The target is an HTH hxlR-type domain-containing protein.

Target sequence: MIPENEMTDQEALSQAETICRTLREDDDGVRREVLAHAGSRWSLGILHALGVYGTMRHAEIKRQMTGVTQRMLTKTLRSMERDGLVVRREFGEIPPRVEYELTPLGMGLLIRMSPIWTWVVENVEDFRKARRIFDSQDDKKPAWQIPPSTPLDSDASD

Starting minibinder: NSKEEERIVIAFGKRLLKKLKKLKKEGKLAGAEAYMRLVKIFYRFNKYLKNKEIDELAEEIRKVLE

Backbone model:
């Protein structure tokens, strides 16, 4: 949910330009790589699992994530730990226990993603409709590199 | 910041509560798995943020789901 305060077109364009510039000036890749978690299947799965269930062990996270291999889960957790989104804790128990949880940065990312997730859930049928339209036209429109006078203009109807 | 996060979570909870009430009235709560996952996330935000309005939203959501 986003506040309903109006933003002028000039303000929106200025914000967009600043964001684009900031991402282009990302010398060490931190900005792009942290933002990439928001579009990563495995990072989203970990955010969701730890967000919903709290502190979890590796095997517990894996059980929540259909299709993830142990190698991919370990790699993704290390990446998220490196970016400060997840903390890994090893307890001095016998046998040792290792647990993961979201850091304040990880919770902050999850909180800020929640309006986006809600919006997607609410609009899923519109997204499905758009996909159906595109998929029905994909083989018919590969000719964007072909002159417009092709048969598609005259013979497309049934 | 913490105030921005509280505002986001309050708005999220209000929208979620409104939708859950509608689903309950329509008899569709049992099939609302995507919304139940959002509810679980909201409860985690409630534990994470100390805010009276978020506490109240969490209680209202629990009552709807009873």
């Amino acid at each position: 949910m986003i506040p309903e305060n109006e933003m002028t077109d000039q303000e929106a364009l200025s914000q967009a330009e600043t964001i684009c510039r900031t991402l282009r000036e990302d010398d060490d890749g931190v900005r792009r790589e942290v933002l990439a978690h928001a579009g990563s299947r495995w990072s989203l799965g970990i955010l969701h699992a730890l967000g919903v269930y709290g502190t979890m062990r590796h095997a517990e996270i894996k059980r929540q994530m259909t299709g993830v291999t142990q190698r991919m889960l370990t790699k993704t957790l290390r990446s998220m730990e490196r970016d400060g989104l997840v903390v890994r804790r090893e307890f001095g128990e016998i046998p040792p226990r290792v647990e993961y949880e979201l850091t304040p940065l990880g919770m902050g990312l999850l909180i800020r993603m929640s309006p986006i997730w809600t919006w997607v859930v609410e609009n899923v049928e519109d997204f499905r409709k758009a996909r159906r339209i595109f998929d029905s036209q994909d083989d018919k429109k590969p000719a964007w590199q072909i002159p417009p006078s092709t048969p598609l203009d005259s013979d497309a109807s049934d | 910041n913490s105030k921005e996060e509280e505002r986001i979570v309050i708005a999220f909870g209000k929208r979620l509560l409104k939708k859950l009430k509608k689903l309950k009235k329509e008899g569709k709560l049992a099939g609302a798995e995507a919304y139940m996952r959002l509810v679980k996330i909201f409860y985690r935000f409630n534990k994470y943020l100390k805010n009276k309005e978020i506490d109240e939203l969490a209680e209202e959501i629990r009552k709807v789901l009873e």

All structures and binding outcomes here are computed, not measured.

Round 1 changes the binder's glutamate 4 to glutamine, alanine 11 to isoleucine, arginine 15 to asparagine and lysine 40 to tryptophan. In the starting design, our template, Glu4 and Arg15 form salt bridges with target Arg112 and Glu122, Lys40 touches target Val52, and Ala11 has no steady partner. There is reason to expect weaker binding, so the template stays. Gln4 manages a hydrogen bond and Asn15 lets go, suggesting that the lost charge pairs matter.

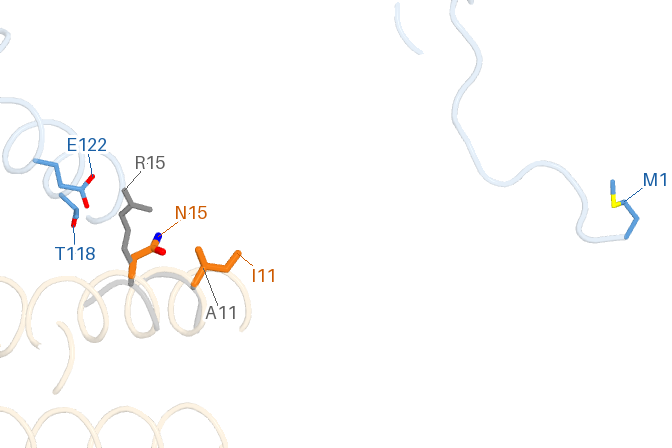
Arginine 15 to asparagine and alanine 11 to isoleucine near target Thr118 and Glu122, with old side chains gray, new ones orange and target residues blue. In every panel, a dashed line is a polar contact in that particular model; a bond that most other predictions lack is treated as absent in the text.

Round 2 swaps asparagine 1 to histidine, glutamate 4 to tyrosine, phenylalanine 12 to leucine and phenylalanine 45 to tyrosine. Phe12, on the binder's first helix, touches target Ser114, while Phe45, on the second, nestles among target Met107, Leu110, Ile111 and Ser114. This binder is predicted to bind far worse. It cannot be placed reliably, perhaps because tyrosine's hydroxyl suits that greasy patch poorly.

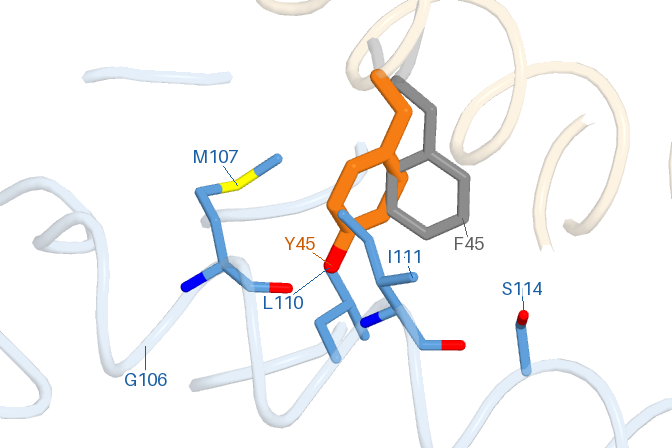
Phenylalanine 45 to tyrosine beside target Met107, Leu110 and Ile111.

Round 3 tries isoleucine 8 to threonine, phenylalanine 12 to histidine, tyrosine 35 to lysine and, in a loop, leucine 49 to valine. Ile8 rests on target Ile111 and Pro115, and Tyr35 on target Val121. When modeled, the complex is greatly destabilized. No dependable arrangement emerges, possibly because polar replacements cover these hydrophobic residues badly.

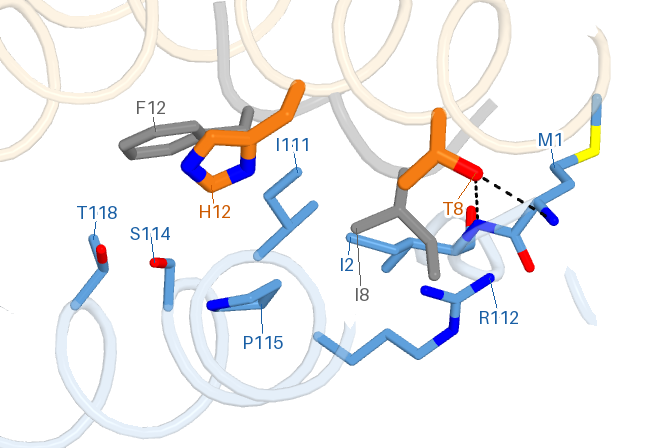
Isoleucine 8 to threonine and phenylalanine 12 to histidine near target Ile111, Ser114 and Pro115.

Round 4 changes phenylalanine 12 to tyrosine, lysine 40 to valine, isoleucine 41 to tryptophan and phenylalanine 45 to leucine. Ile41 lies against target His48 and Trp117. Expect much weaker binding. The new contacts are uncertain, but tryptophan may crowd its site while leucine underfills the neighboring one.

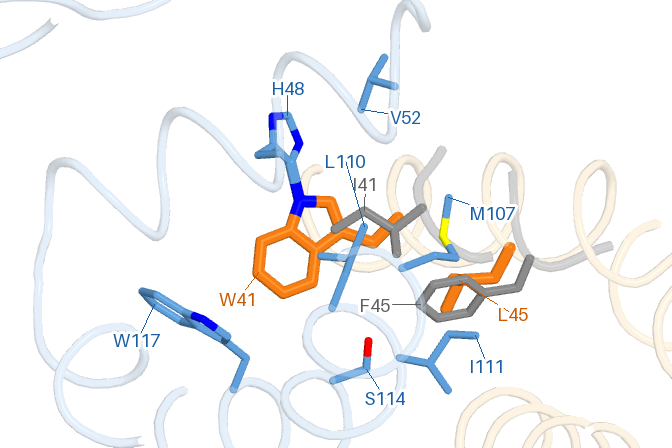
Isoleucine 41 to tryptophan and phenylalanine 45 to leucine near target His48, Leu110 and Trp117.

Round 5 swaps glutamate 5 to valine, valine 9 to histidine, isoleucine 41 to valine and arginine 44 to phenylalanine. Glu5 pairs with target Arg112 and joins Val9 on target Ile111, while Arg44 touches target Gly51. The prediction is far worse binding. There is no trustworthy structure, though losing both a charge pair and hydrophobic cover is a plausible cause.

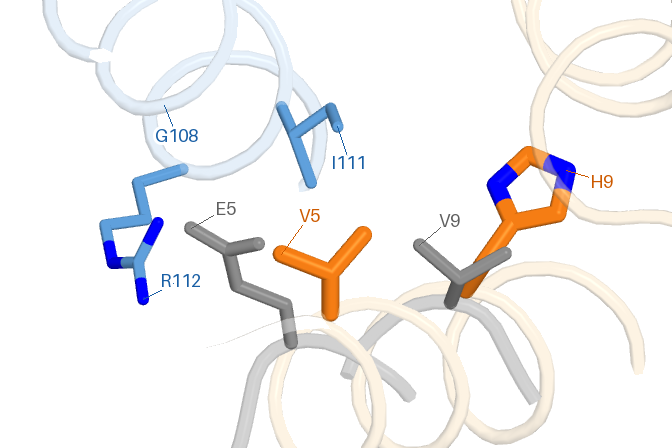
Glutamate 5 to valine and valine 9 to histidine near target Ile111 and Arg112.

Round 6 takes glutamate 5 to tyrosine, isoleucine 8 to histidine, arginine 15 to tryptophan and tyrosine 48 to isoleucine. Tyr48 covers target Met107 and Ile111. The modeled complex is destabilized. The binder shifts, with His8 hydrogen bonding to target Arg112 and Trp15 lying on target Pro115 and Thr118. That apparently cannot repay the lost salt bridges and Tyr48 contacts.

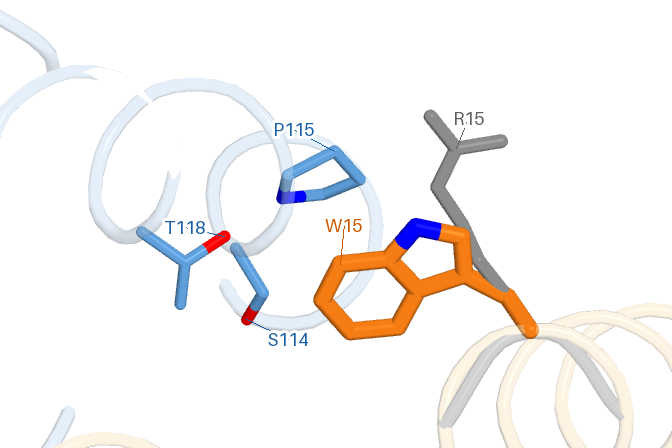
Arginine 15 to tryptophan beside target Pro115 and Thr118.

Round 7 combines glutamate 4 to lysine, phenylalanine 45 to tyrosine and tyrosine 48 to methionine, altering a partner of target Arg112 and both rings over target Met107. Binding is expected to be much weaker. No clear placement results, and charge repulsion or disturbed aromatic packing could be responsible.

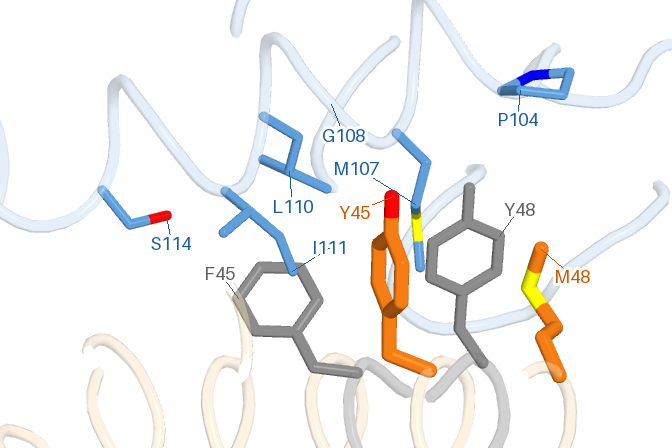
Phenylalanine 45 to tyrosine and tyrosine 48 to methionine near target Met107 and Ile111.

Round 8 changes glutamate 5 to aspartate, alanine 34 to aspartate, arginine 37 to lysine and arginine 44 to alanine. On the target, the old residues meet Ile111 and Arg112, Val121, His48 (faintly) and Gly51, respectively. This binder is predicted to bind far better and becomes the template.

Asp5 keeps the packing and salt bridge with a shorter side chain, while Ile8 gains contact with target Arg112 and Glu4 loses its bridge. Asp34 and Lys37 keep their predecessors' contacts, and Ala44 only grazes the target. A less flexible acid may hold target Arg112 at a lower entropic cost, but the contacts do not explain so large a gain or single out a swap.

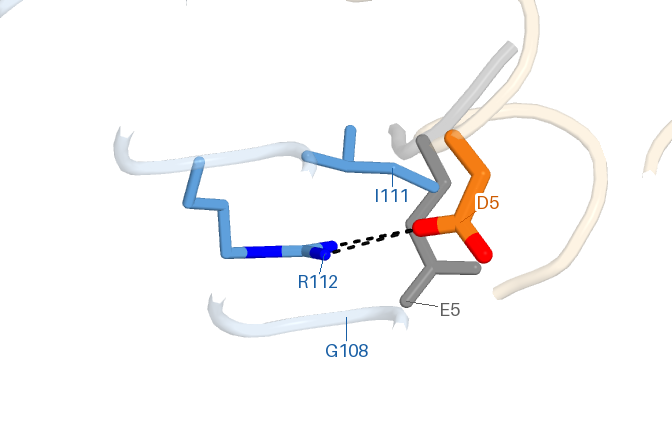
Glutamate 5 to aspartate beside target Ile111 and Arg112.

Round 9 tries glutamate 4 to lysine, leucine 38 to valine and phenylalanine 45 to glutamine. Leu38 sits against target Trp117, Thr118 and Val121. In the model, the complex is strongly destabilized. Val38 hardly reaches the target, and Gln45 hydrogen bonds to target Ser114 but leaves Met107 and Leu110. Lost hydrophobic packing is the likely cost.

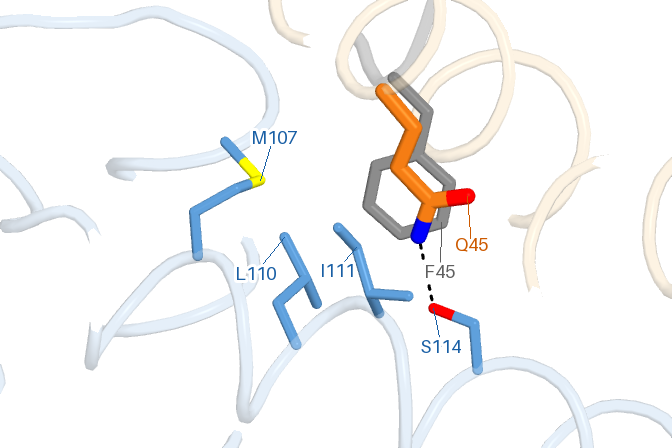
Phenylalanine 45 to glutamine near target Met107, Ile111 and Ser114.

Round 10 swaps aspartate 5 to serine, aspartate 34 to leucine and lysine 40 to isoleucine. Asp5 bridges to target Arg112, Asp34 touches target Val121, and Lys40 skims target Val52 and Tyr53. There is reason to expect weaker binding. Leu34 adds target Val124 and Ile40 settles on target Val52, but Ser5 trades the salt bridge for a hydrogen bond, which may outweigh both.

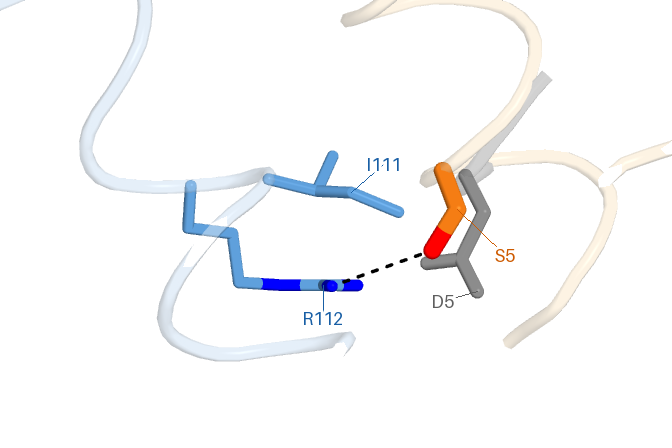
Aspartate 5 to serine beside target Ile111 and Arg112.

Round 11 takes glutamate 4 to aspartate, valine 9 to alanine and tyrosine 48 to tryptophan. Val9 and Tyr48 both cover target Ile111. The binder is predicted to bind worse. Ala9 scarcely reaches that residue and Trp48 lies over target Thr103, Pro104 and Met107 instead, so uncovering Ile111 probably hurts.

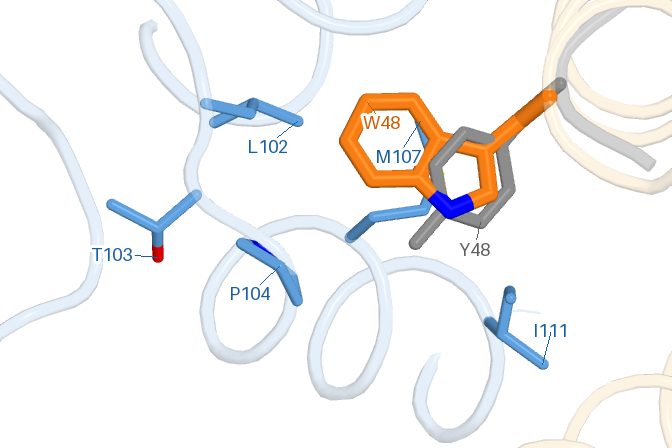
Tyrosine 48 to tryptophan near target Pro104, Met107 and Ile111.

Round 12 changes glutamate 4 to lysine, lysine 37 to glutamate, leucine 38 to phenylalanine and phenylalanine 45 to tryptophan. The first two only brush the target, while the others pack along its helix from Met107 to Val121. The modeled complex is greatly destabilized. It has no well-defined geometry, perhaps because the larger rings do not fit.

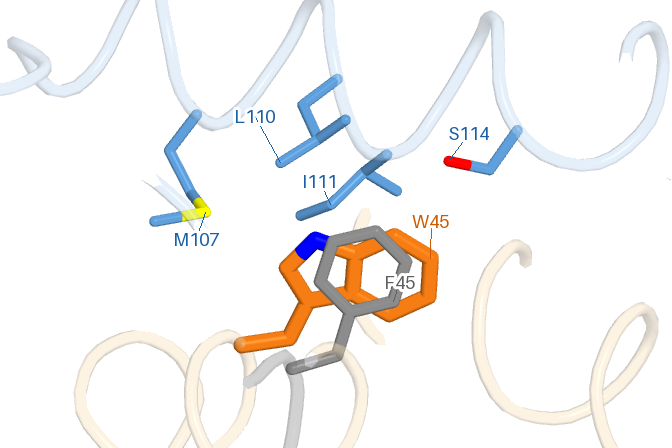
Phenylalanine 45 to tryptophan near target Met107, Leu110 and Ile111.

Round 13 swaps phenylalanine 12 to aspartate, lysine 19 to leucine and tyrosine 43 to phenylalanine. Only Phe12 has a steady contact, with target Ser114. Binding is expected to be stronger, and this becomes the template.

Asp12 hydrogen bonds to target Ser114 and Thr118 and rests against Pro115. Leu19 reaches target Glu122, while Phe43 stays out of the interface. A carboxylate can accept hydrogen bonds from both hydroxyls, so it plausibly suits this polar spot better than a ring, although the other swaps may contribute.

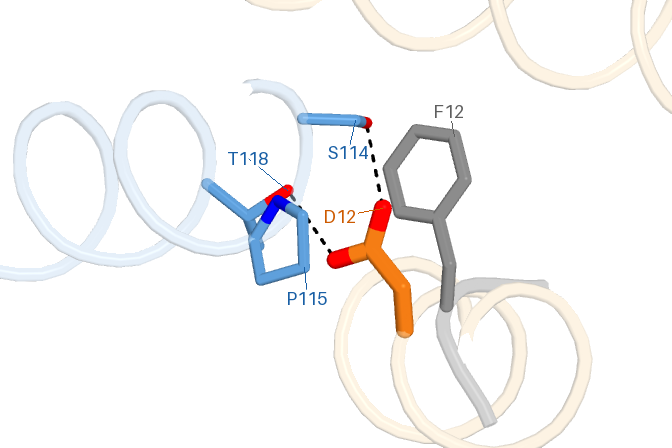
Phenylalanine 12 to aspartate beside target Ser114, Pro115 and Thr118.

Round 14 tries aspartate 5 to phenylalanine, leucine 16 to histidine, lysine 37 to isoleucine and isoleucine 41 to threonine. The main contacts involved are Asp5 with target Arg112 and Ile41 with target His48 and Trp117. The prediction is far worse binding. The binder's position is unresolved, but removing the acid and making position 41 polar could each hurt.

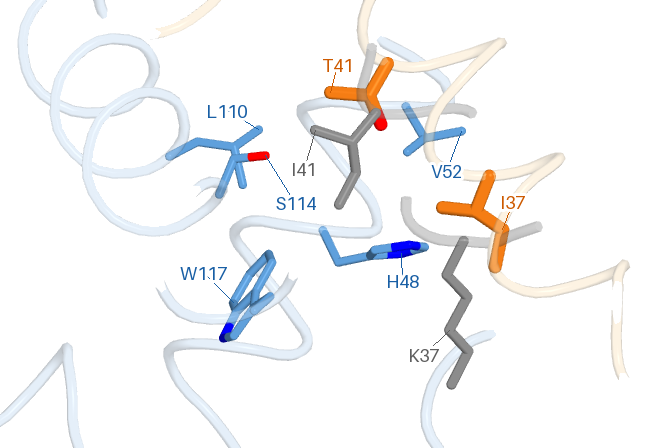
Isoleucine 41 to threonine and lysine 37 to isoleucine near target His48 and Trp117.

Round 15 changes aspartate 12 to histidine, arginine 15 to glutamine and lysine 37 to aspartate. Asp12 holds the target's two hydroxyls, Arg15 pairs with target Glu122, and Lys37 grazes target His48. When modeled, the complex is destabilized. His12 packs without those hydrogen bonds, and Gln15 swaps the salt bridge for a hydrogen bond. Closer contact between Asp37 and target His48 apparently does not compensate.

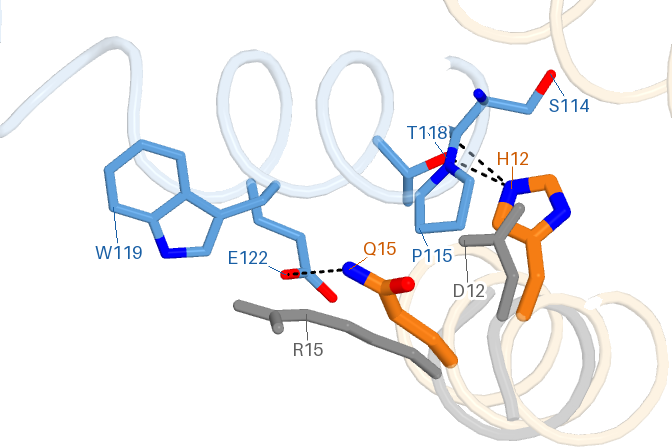
Aspartate 12 to histidine and arginine 15 to glutamine near target Ser114, Thr118 and Glu122.

Round 16 takes aspartate 12 to arginine, arginine 15 to leucine, isoleucine 41 to asparagine and tyrosine 48 to methionine. Their target partners include Ser114, Glu122, Trp117 and Met107, respectively. Expect much weaker binding. No reliable complex forms in the model, possibly because polar and hydrophobic anchors go together.

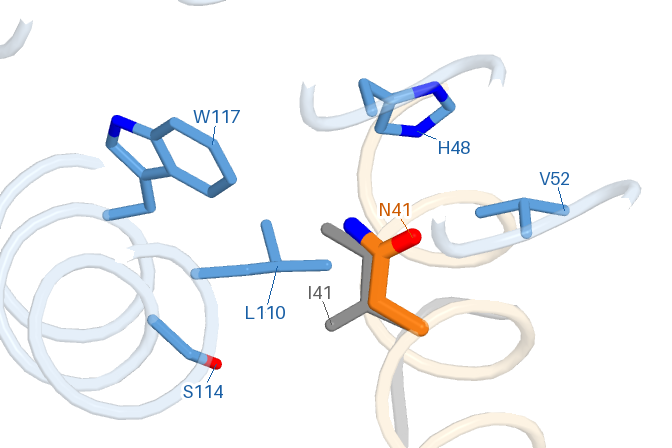
Isoleucine 41 to asparagine near target His48 and Trp117.

Round 17 swaps isoleucine 8 to tryptophan, valine 9 to phenylalanine and lysine 37 to asparagine. Ile8 and Val9 share target Ile111. This binder is predicted to bind far worse. Its placement is uncertain, and two bulky rings may simply hold the helices apart.

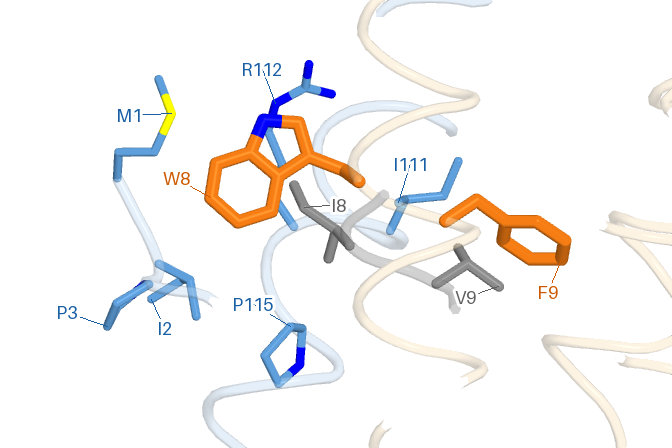
Isoleucine 8 to tryptophan and valine 9 to phenylalanine near target Ile111, Arg112 and Pro115.

Round 18 changes isoleucine 8 to phenylalanine, arginine 15 to threonine, leucine 19 to glutamine and tyrosine 35 to methionine. Ile8 spans target Ile111, Arg112 and Pro115, Arg15 and Leu19 meet target Glu122, and Tyr35 meets target Val121. The modeled complex is strongly destabilized. Phe8 retains only target Arg112, Thr15 makes no salt bridge, Met35 loosens, and Asp12 loses its bond to target Ser114. These losses probably add up.

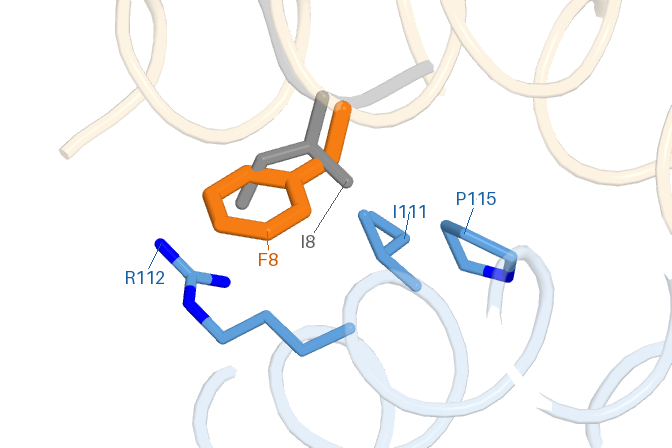
Isoleucine 8 to phenylalanine beside target Ile111, Arg112 and Pro115.

The best design is the round 13 template, which carries the swaps from rounds 8 and 13 and is predicted to bind far better than the start.

Final sequence: NSKEDERIVIADGKRLLKLLKKLKKEGKLAGAEDYMKLVKIFFAFNKYLKNKEIDELAEEIRKVLE

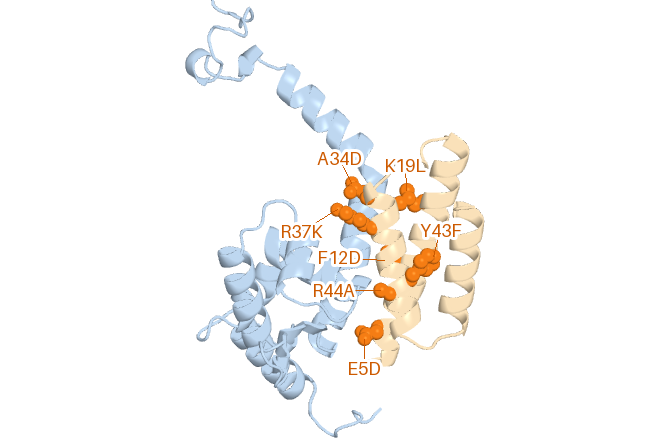
The final complex, with the target pale blue, the binder pale orange and side chains that differ from the start as orange spheres.

Since swaps always come in groups, preferences at single positions are inferences. On the binder's first helix, the predictions favor an acid at 5 for target Arg112, aspartate at 12 for target Ser114 and Thr118, and arginine at 15 for target Glu122, with Leu19 alongside. Between these polar anchors, branched hydrophobic Ile8 and Val9 cover target Ile111.

On the second helix, they favor Leu38 and Ile41 against target Trp117, Tyr35 on target Val121, and the rings of Phe45 and Tyr48 over target Met107 and Ile111. Every variant that replaces Ile41 or Phe45 is predicted to bind far worse. The predictions argue against enlarging, shrinking or adding polarity to these packing residues, and against trading the salt bridges at 5 and 15 for neutral contacts.